Scientist: What surface does this 72-residue minibinder cover on its target, a bacterial PIN domain-containing protein?

Target: MIVPGRFVLDTNVIVSGVLQPESAPRRAMLEAQQRGQLLASQDTLDELQNVLSRSRFDRLASAAKRAQLFDEYLANVELILVVSPIRACRDPRDDKFLALAYDGRADALITGDDDLLALHPFHGIAILSPTDYLEKP

Starting binder: MRAELERLYDYRLGKLYILLGQLRAIDQRYKENKGTMTEEEFEALVADHREKSEAWNYYAPGNAEVIELLRQ

Predicted structure:
């Protein structure tokens, strides 16, 4: 019996995944959606919405389109109440992805951030780049 | 048919945003009270979150399905 996986994507992977159709983040996001369930927390959704609202992305997609892409992402996530006090990252702002992965019982956290990647494995959770995720079965 | 699907999408998205606000409030209550919260209060907060998450899961998959139909 194959159980669907549970996956966390960091903010940059999601932003690249929704805005850049031929990117490794896009392919990893689509593969994760095929293989299982994307997870989110209030903190990670707040960060994503804030980042996607920035005018620097106007060249890639209009503000209205970026809001639509955020809404489509919302439709694909399971929301997790994060209670575990994880403090492991050099940048404490990144601890939210580890705490989400831990409390959400994630199989993998997908990130291009070298500081997060260096913590692999984290409590049995794989921490993989988009490229490395795509190479795993 | 398309107008009906668009109204369904808007309806479900509206429900998701109401639930998002409620779940954000639960998250904030936890953060504000975690140092002083009793076990009973924590269990009630978790139950409240579970209830809203179940509603979320009901509306979110259906909204993704409606989005796929509108793209065809």
């Amino acid at each position: 019996m194959i159980v669907p996986g549970r996956f966390v994507l960091d903010t940059n992977v999601i932003v690249s995944g929704v805005l850049q159709p031929e990117s490794a983040p896009r392919r990893a996001m689509l593969e994760a959606q095929q293989r299982g369930q994307l997870l989110a927390s209030q903190d990670t959704l707040d960060e994503l919405q804030n980042v996607l609202s920035r005018s620097r992305f106007d060249r890639l997609a209009s503000a209205a389109k970026r809001a639509q892409l955020f809404d489509e992402y919302l439709a694909n996530v399971e929301l997790i109440l994060v209670v575990s006090p994880i403090r492991a990252c050099r940048d404490p702002r990144d601890d939210k992805f580890l705490a989400l992965a831990y409390d959400g019982r994630a199989d993998a956290l997908i990130t291009g951030d070298d500081d997060l990647l260096a913590l692999h494995p984290f409590h049995g959770i794989a921490i993989l780049s988009p490229t490395d995720y795509l190479e795993k079965p | 048919m398309r107008a009906e699907l668009e109204r369904l999408y808007d309806y479900r998205l509206g429900k998701l945003y109401i639930l998002l606000g409620q779940l954000r409030a639960i998250d904030q209550r936890y953060k504000e009270n975690k140092g002083t919260m009793t076990e009973e209060e924590f269990e009630a907060l978790v139950a409240d979150h579970r209830e809203k998450s179940e509603a979320w899961n009901y509306y979110a998959p259906g909204n993704a399905e409606v989005i796929e139909l509108l793209r065809q």

Colleague: Its two helices cover a hydrophobic stretch of the target, including Leu74, Ala75, Leu79, Leu81 and Val83, and nearby helical surfaces bearing the acidic Asp43, Asp46, Asp71 and Glu72. All structures are predicted, and each outcome comes from comparing computed interfaces rather than from measurement.

Scientist: Binder Asn63 and Ala64, in helix 2, graze target Ala75, and the latter also Asn76. Is the N63Q, A64R mutant worse at binding than the start?

Colleague: No, it's predicted to be better, and becomes the baseline. Both new side chains rest against target Ala75, and Arg64 also hydrogen-bonds to its backbone and contacts Asn76. Longer reach probably helps, though neither mutation can be credited alone.

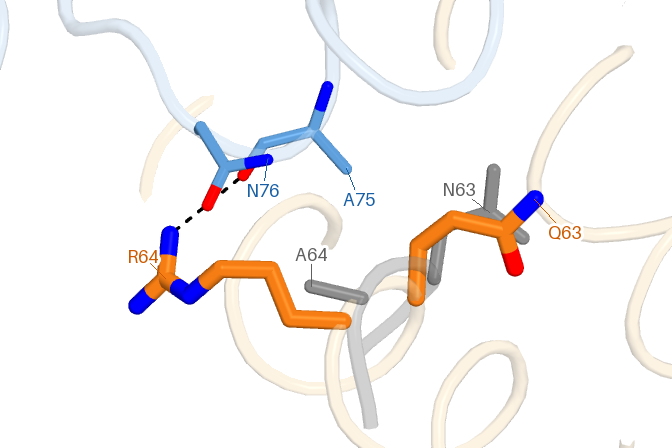
N63Q and A64R, with old side chains gray, new ones orange, and target Ala75 and Asn76 blue. The close-ups each come from a single predicted structure, whose polar contacts are dashed; the text follows the consensus of the predictions, so the two can differ.

Scientist: Binder loop residue Lys34 has no steady contact, while Trp56 in helix 2 covers target Leu74 and Leu79 and hydrogen-bonds to the Val77 backbone. Is K34H with W56H stronger or weaker than the baseline?

Colleague: Weaker, as predicted. His56 bonds to the target backbone at Leu74 and Val77 but leaves Leu79. The smaller ring may bury less hydrophobic surface, although the mutations aren't separated.

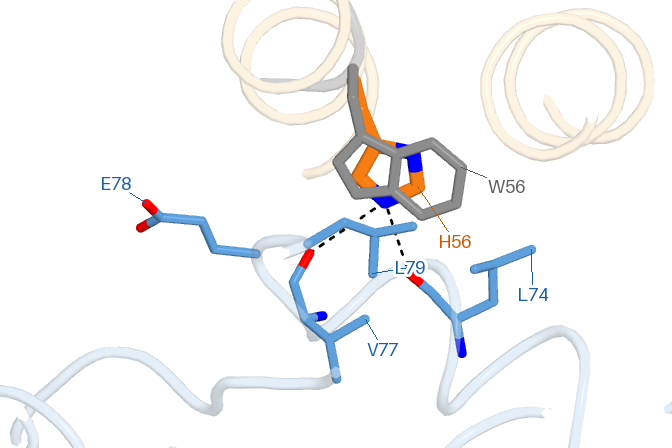
W56H beside target Leu74, Val77, Glu78 and Leu79.

Scientist: Binder Ala60, in helix 2, sits against target Ala75. Does A60G make a better binder?

Colleague: No, they're predicted to be on par, so alanine stays. Glycine hardly reaches Ala75, suggesting the methyl contributes little.

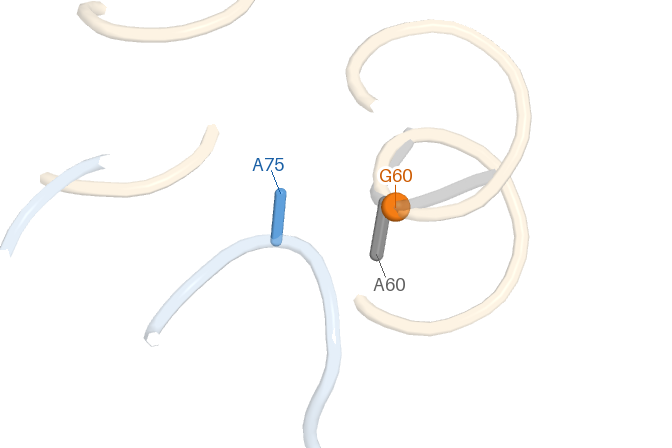
A60G beside target Ala75.

Scientist: Thr38, in the binder's loop, has no lasting target contact. Would T38S outcompete the baseline?

Colleague: Plausibly not; the models look evenly matched. Serine makes no contact either, which is probably why.

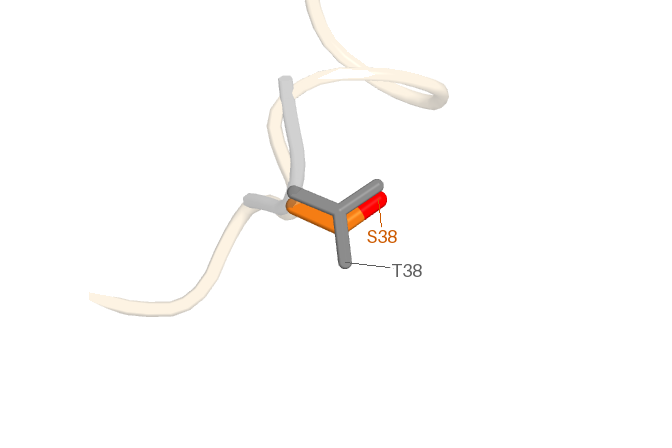
T38S, with no target residue close enough to draw.

Scientist: Binder Tyr30, in helix 1, lies against target Val83 and hydrogen-bonds to its backbone. How does Y30H affect the bound state?

Colleague: Its predicted stability is essentially unaltered. Histidine keeps the packing but loses the bond. A new one from binder His49 to the target's Leu81 backbone may compensate, or the original may matter little.

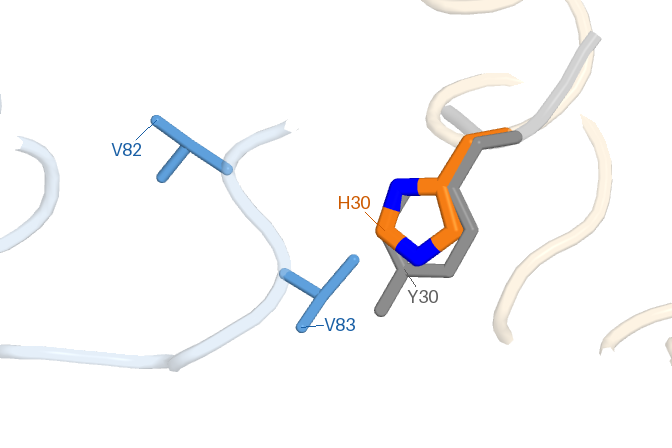
Y30H beside target Val82 and Val83.

Scientist: Binder Gln22 and Glu43, one on each helix, don't engage the target. Would Q22E with E43R make binding worse or better?

Colleague: Neither, by prediction. The new residues also stay off the target, so their charges probably count for little.

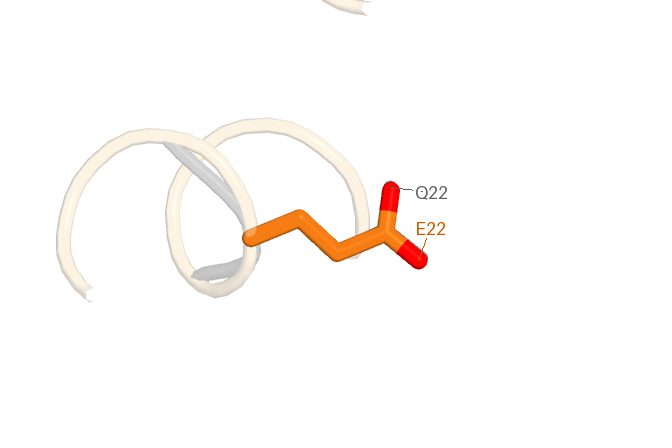
Q22E, with no target residue within drawing range.

Scientist: F42Y changes a helix 2 residue touching target Val83, and W56L replaces the ring over target Leu74 and Leu79. Is this mutant worse?

Colleague: Yes, it's predicted to be far worse. Tyr42 only grazes target Val83, and Leu56 only grazes Val77 and Leu79. Binder Tyr30 loses its hydrogen bond, and Gln63 and Arg64 their packing against target Ala75. The fit seems to loosen broadly, and either mutation could be responsible.

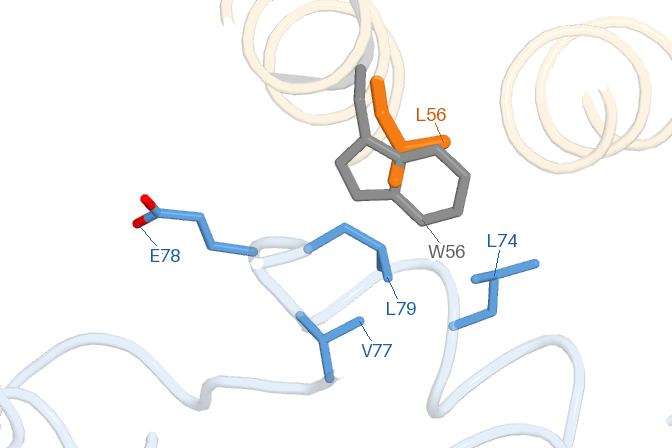
W56L beside target Leu74, Val77, Glu78 and Leu79.

Scientist: Y30H with W56H replaces the rings on target Val83 and on Leu74 and Leu79. Stronger or weaker?

Colleague: Weaker, in the prediction. Both histidines keep those packing partners, and His56 makes two backbone hydrogen bonds, while His30 makes none. Since Y30H alone is neutral, losing tryptophan's broad surface is the likelier cause.

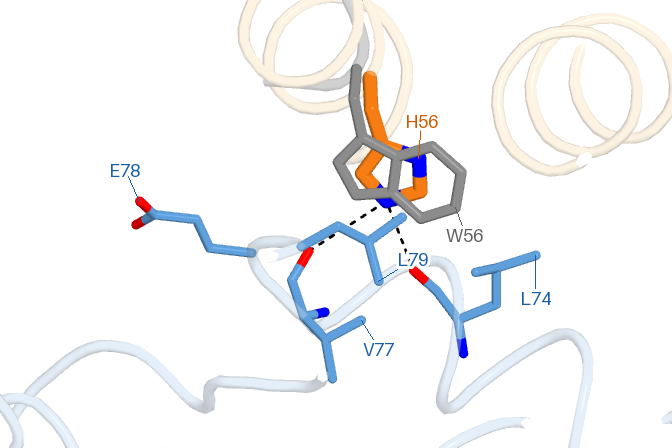
W56H with target Leu74, Val77, Glu78 and Leu79.

Scientist: Binder Leu23, in helix 1, shares target Leu79 with Trp56. Is L23M with W56H a better binder?

Colleague: No, it's computed to be on par. Met23 and His56 both contact target Leu79, now joined by binder Leu20 and His49. Flexible methionine may let the packing close around the smaller ring.

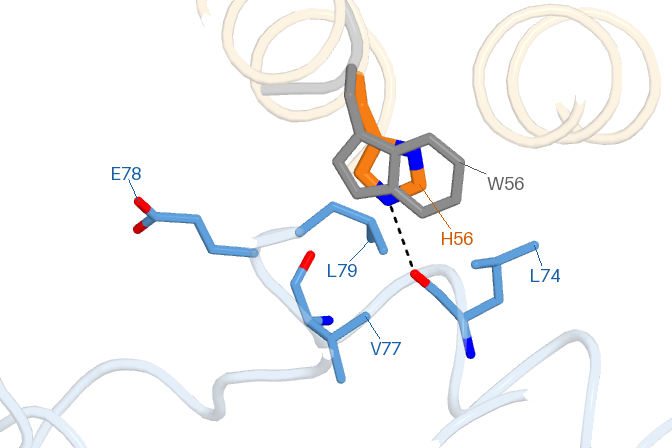
W56H near target Leu74, Val77, Glu78 and Leu79.

Scientist: I18T alters a helix 1 residue without steady contacts, while W56H again replaces the tryptophan on the target's leucine pair. Would this outcompete the baseline?

Colleague: No, it's expected to lose. Thr18 stays off the target, while His56 touches both leucines and bonds to the target's Leu74 and Val77 backbone. Extra hydrogen bonding apparently doesn't replace the larger ring.

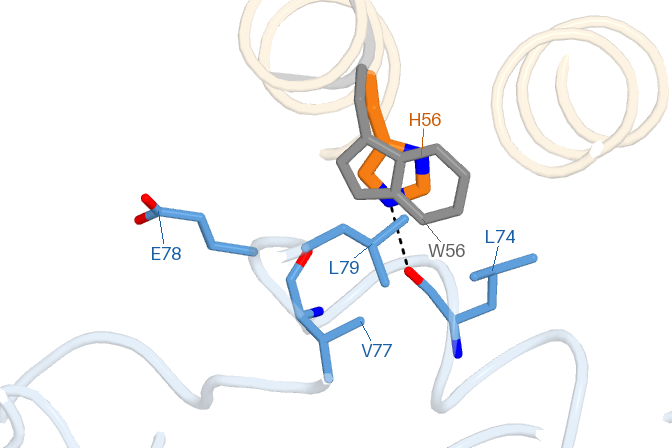
W56H facing target Leu74, Val77, Glu78 and Leu79.

Scientist: Binder Asn57, in helix 2, brushes target Glu78, and Tyr30 holds target Val83. What does Y30H with N57S do to the bound state?

Colleague: It's modelled as about equally stable. His30 keeps only the packing, and Ser57 has no steady contact, so both lost interactions seem dispensable.

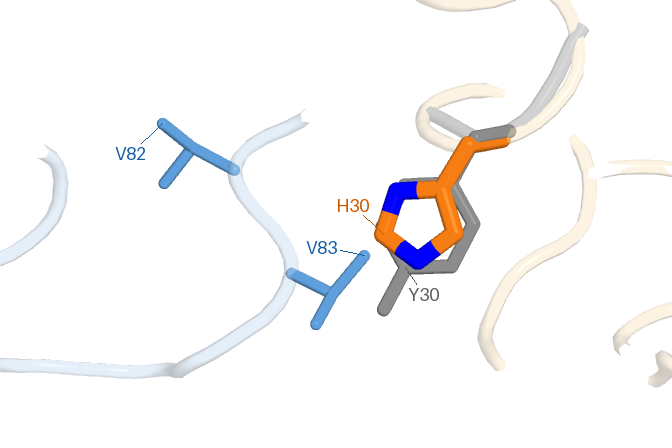
Y30H near target Val82 and Val83.

Scientist: Would N57S alone, at that glancing contact with target Glu78, make binding worse or better?

Colleague: Neither, as computed. Serine gives up the contact, which is probably too light to matter.

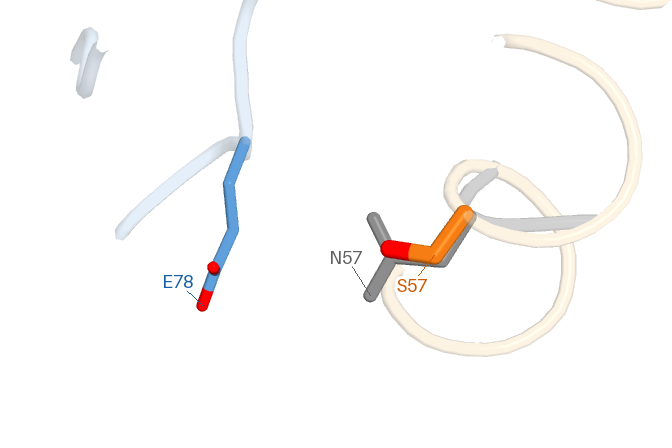
N57S beside target Glu78.

Scientist: Binder Leu16, within helix 1, has no steady target contact. Is L16P worse at binding?

Colleague: Yes, far worse by prediction. Proline makes no contact either, but neighbouring Tyr17 loses its hydrogen bond to target Asp71 and its packing against Asp71 and Leu74. Proline lacks the backbone hydrogen a helix needs, so it probably distorts this segment.

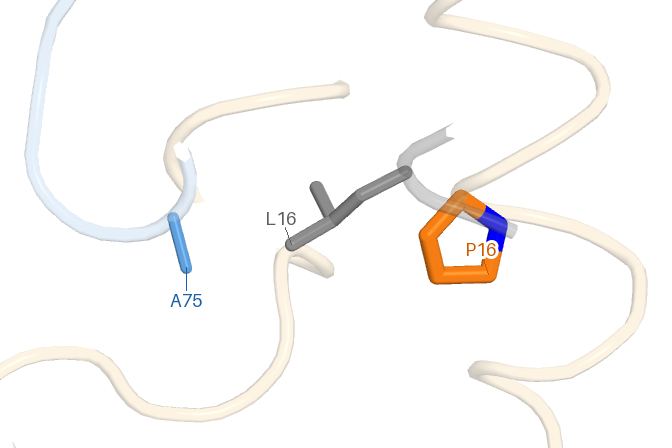
L16P beside target Ala75.

Scientist: Binder Ile67, late in helix 2, leans on target Glu72. Is I67V stronger or weaker?

Colleague: Predicted to be weaker. Valine still touches Glu72, so the contacts don't explain it; one fewer carbon may mean a looser fit.

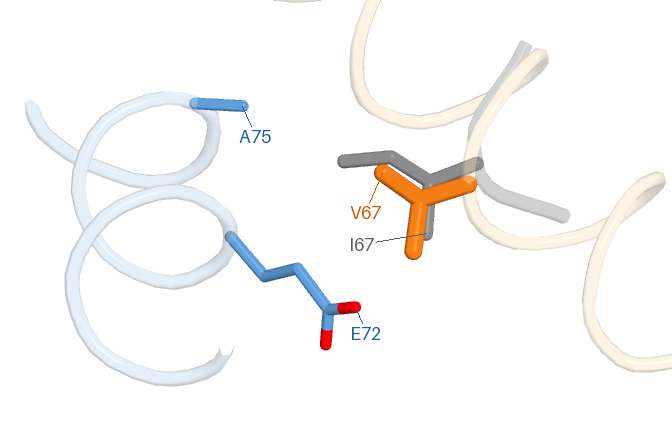
I67V beside target Glu72 and Ala75.

Scientist: Binder Leu45, in helix 2, meets target Leu81. Is L45R a better binder?

Colleague: No, it's modelled as a poorer one. Arginine finds no steady partner, binder Tyr30 releases target Val83, and binder Leu20 leaves target Leu74. A charge probably suits this hydrophobic patch badly.

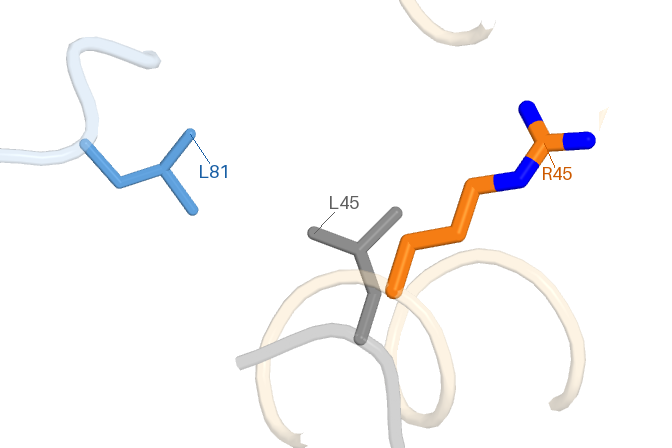
L45R beside target Leu81.

Scientist: Binder Pro61, in helix 2, has no lasting target contact. Would P61A outcompete the baseline?

Colleague: Yes, the prediction suggests it would, and P61A joins the baseline. Alanine adds no contact, and binder Leu20 loses target Leu74, so contacts don't explain the gain. Replacing proline may steady the helix.

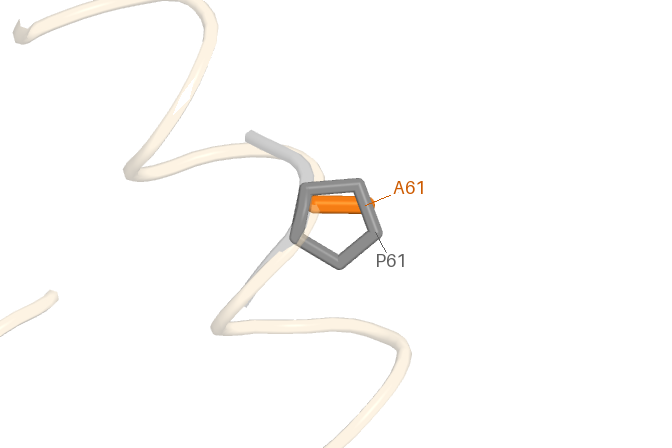
P61A, with no target residue near enough to show.

Scientist: L23M with W56F changes two residues on target Leu79, the tryptophan also engaging Leu74 and Val77. How does the bound state respond?

Colleague: Its computed stability is about the same, so the baseline stands. Phe56 loses the backbone bond but covers both leucines, Met23 keeps target Leu79, and binder Leu20 now touches both. With methionine present, aromatic packing seems sufficient.

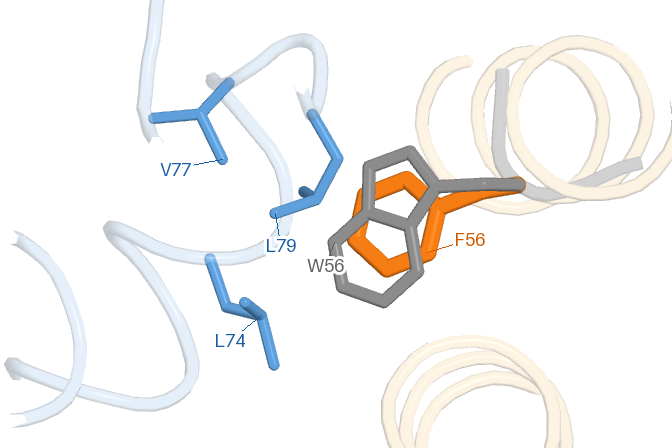
W56F beside target Leu74, Val77 and Leu79.

Scientist: Binder Leu13, in helix 1, rests on target Asp71, and Trp56 on the leucine pair. Would L13N with W56V be worse or better?

Colleague: Far worse, by prediction. Asn13 scarcely reaches target Asp71, and binder Tyr17 loses both Asp71 and Leu74, though Val56 still touches both leucines. Either smaller side chain might undermine the packing around Tyr17.

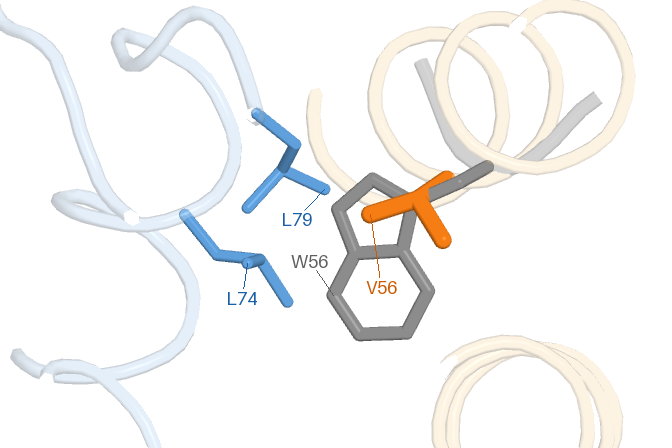
W56V beside target Leu74 and Leu79, with the old binder laid onto the new pose.

Scientist: Which design comes out best overall?

Colleague: The one carrying N63Q, A64R and P61A, predicted to bind far better than the start, with a confidently modelled interface: MRAELERLYDYRLGKLYILLGQLRAIDQRYKENKGTMTEEEFEALVADHREKSEAWNYYAAGQREVIELLRQ

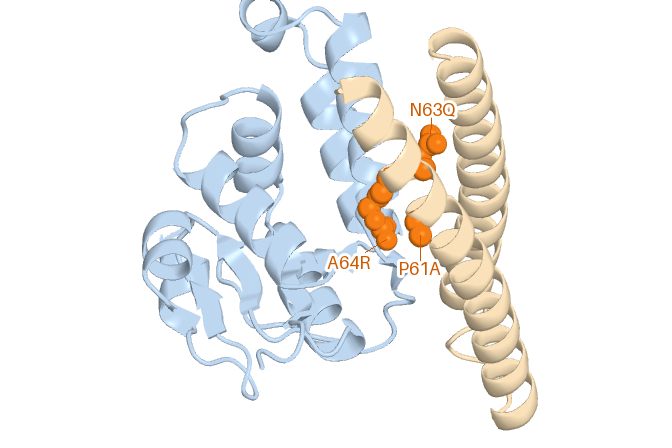
The final complex, with the target pale blue, the binder pale orange and the mutated side chains as orange spheres.

Scientist: What does this target want from a binder?

Colleague: The predictions favor a large aromatic at binder position 56, over target Leu74 and Leu79. Histidine or phenylalanine matches tryptophan only in mutants that also carry Met23. They favor hydrophobic Leu45 on target Leu81, isoleucine over valine at 67, and Tyr17 held against target Asp71 and Leu74. The long polar pair Gln63 and Arg64 suits target Ala75 and Asn76, and position 30 accepts tyrosine or histidine on target Val83.

Binder Arg24, Lys31 and Arg71 form modelled salt bridges with target Asp46, Asp43 and Glu72 respectively, though no mutant probes them. The predictions disfavor helical prolines at 16 and 61, arginine at 45 and, judging only from double mutants, leucine or valine at 56.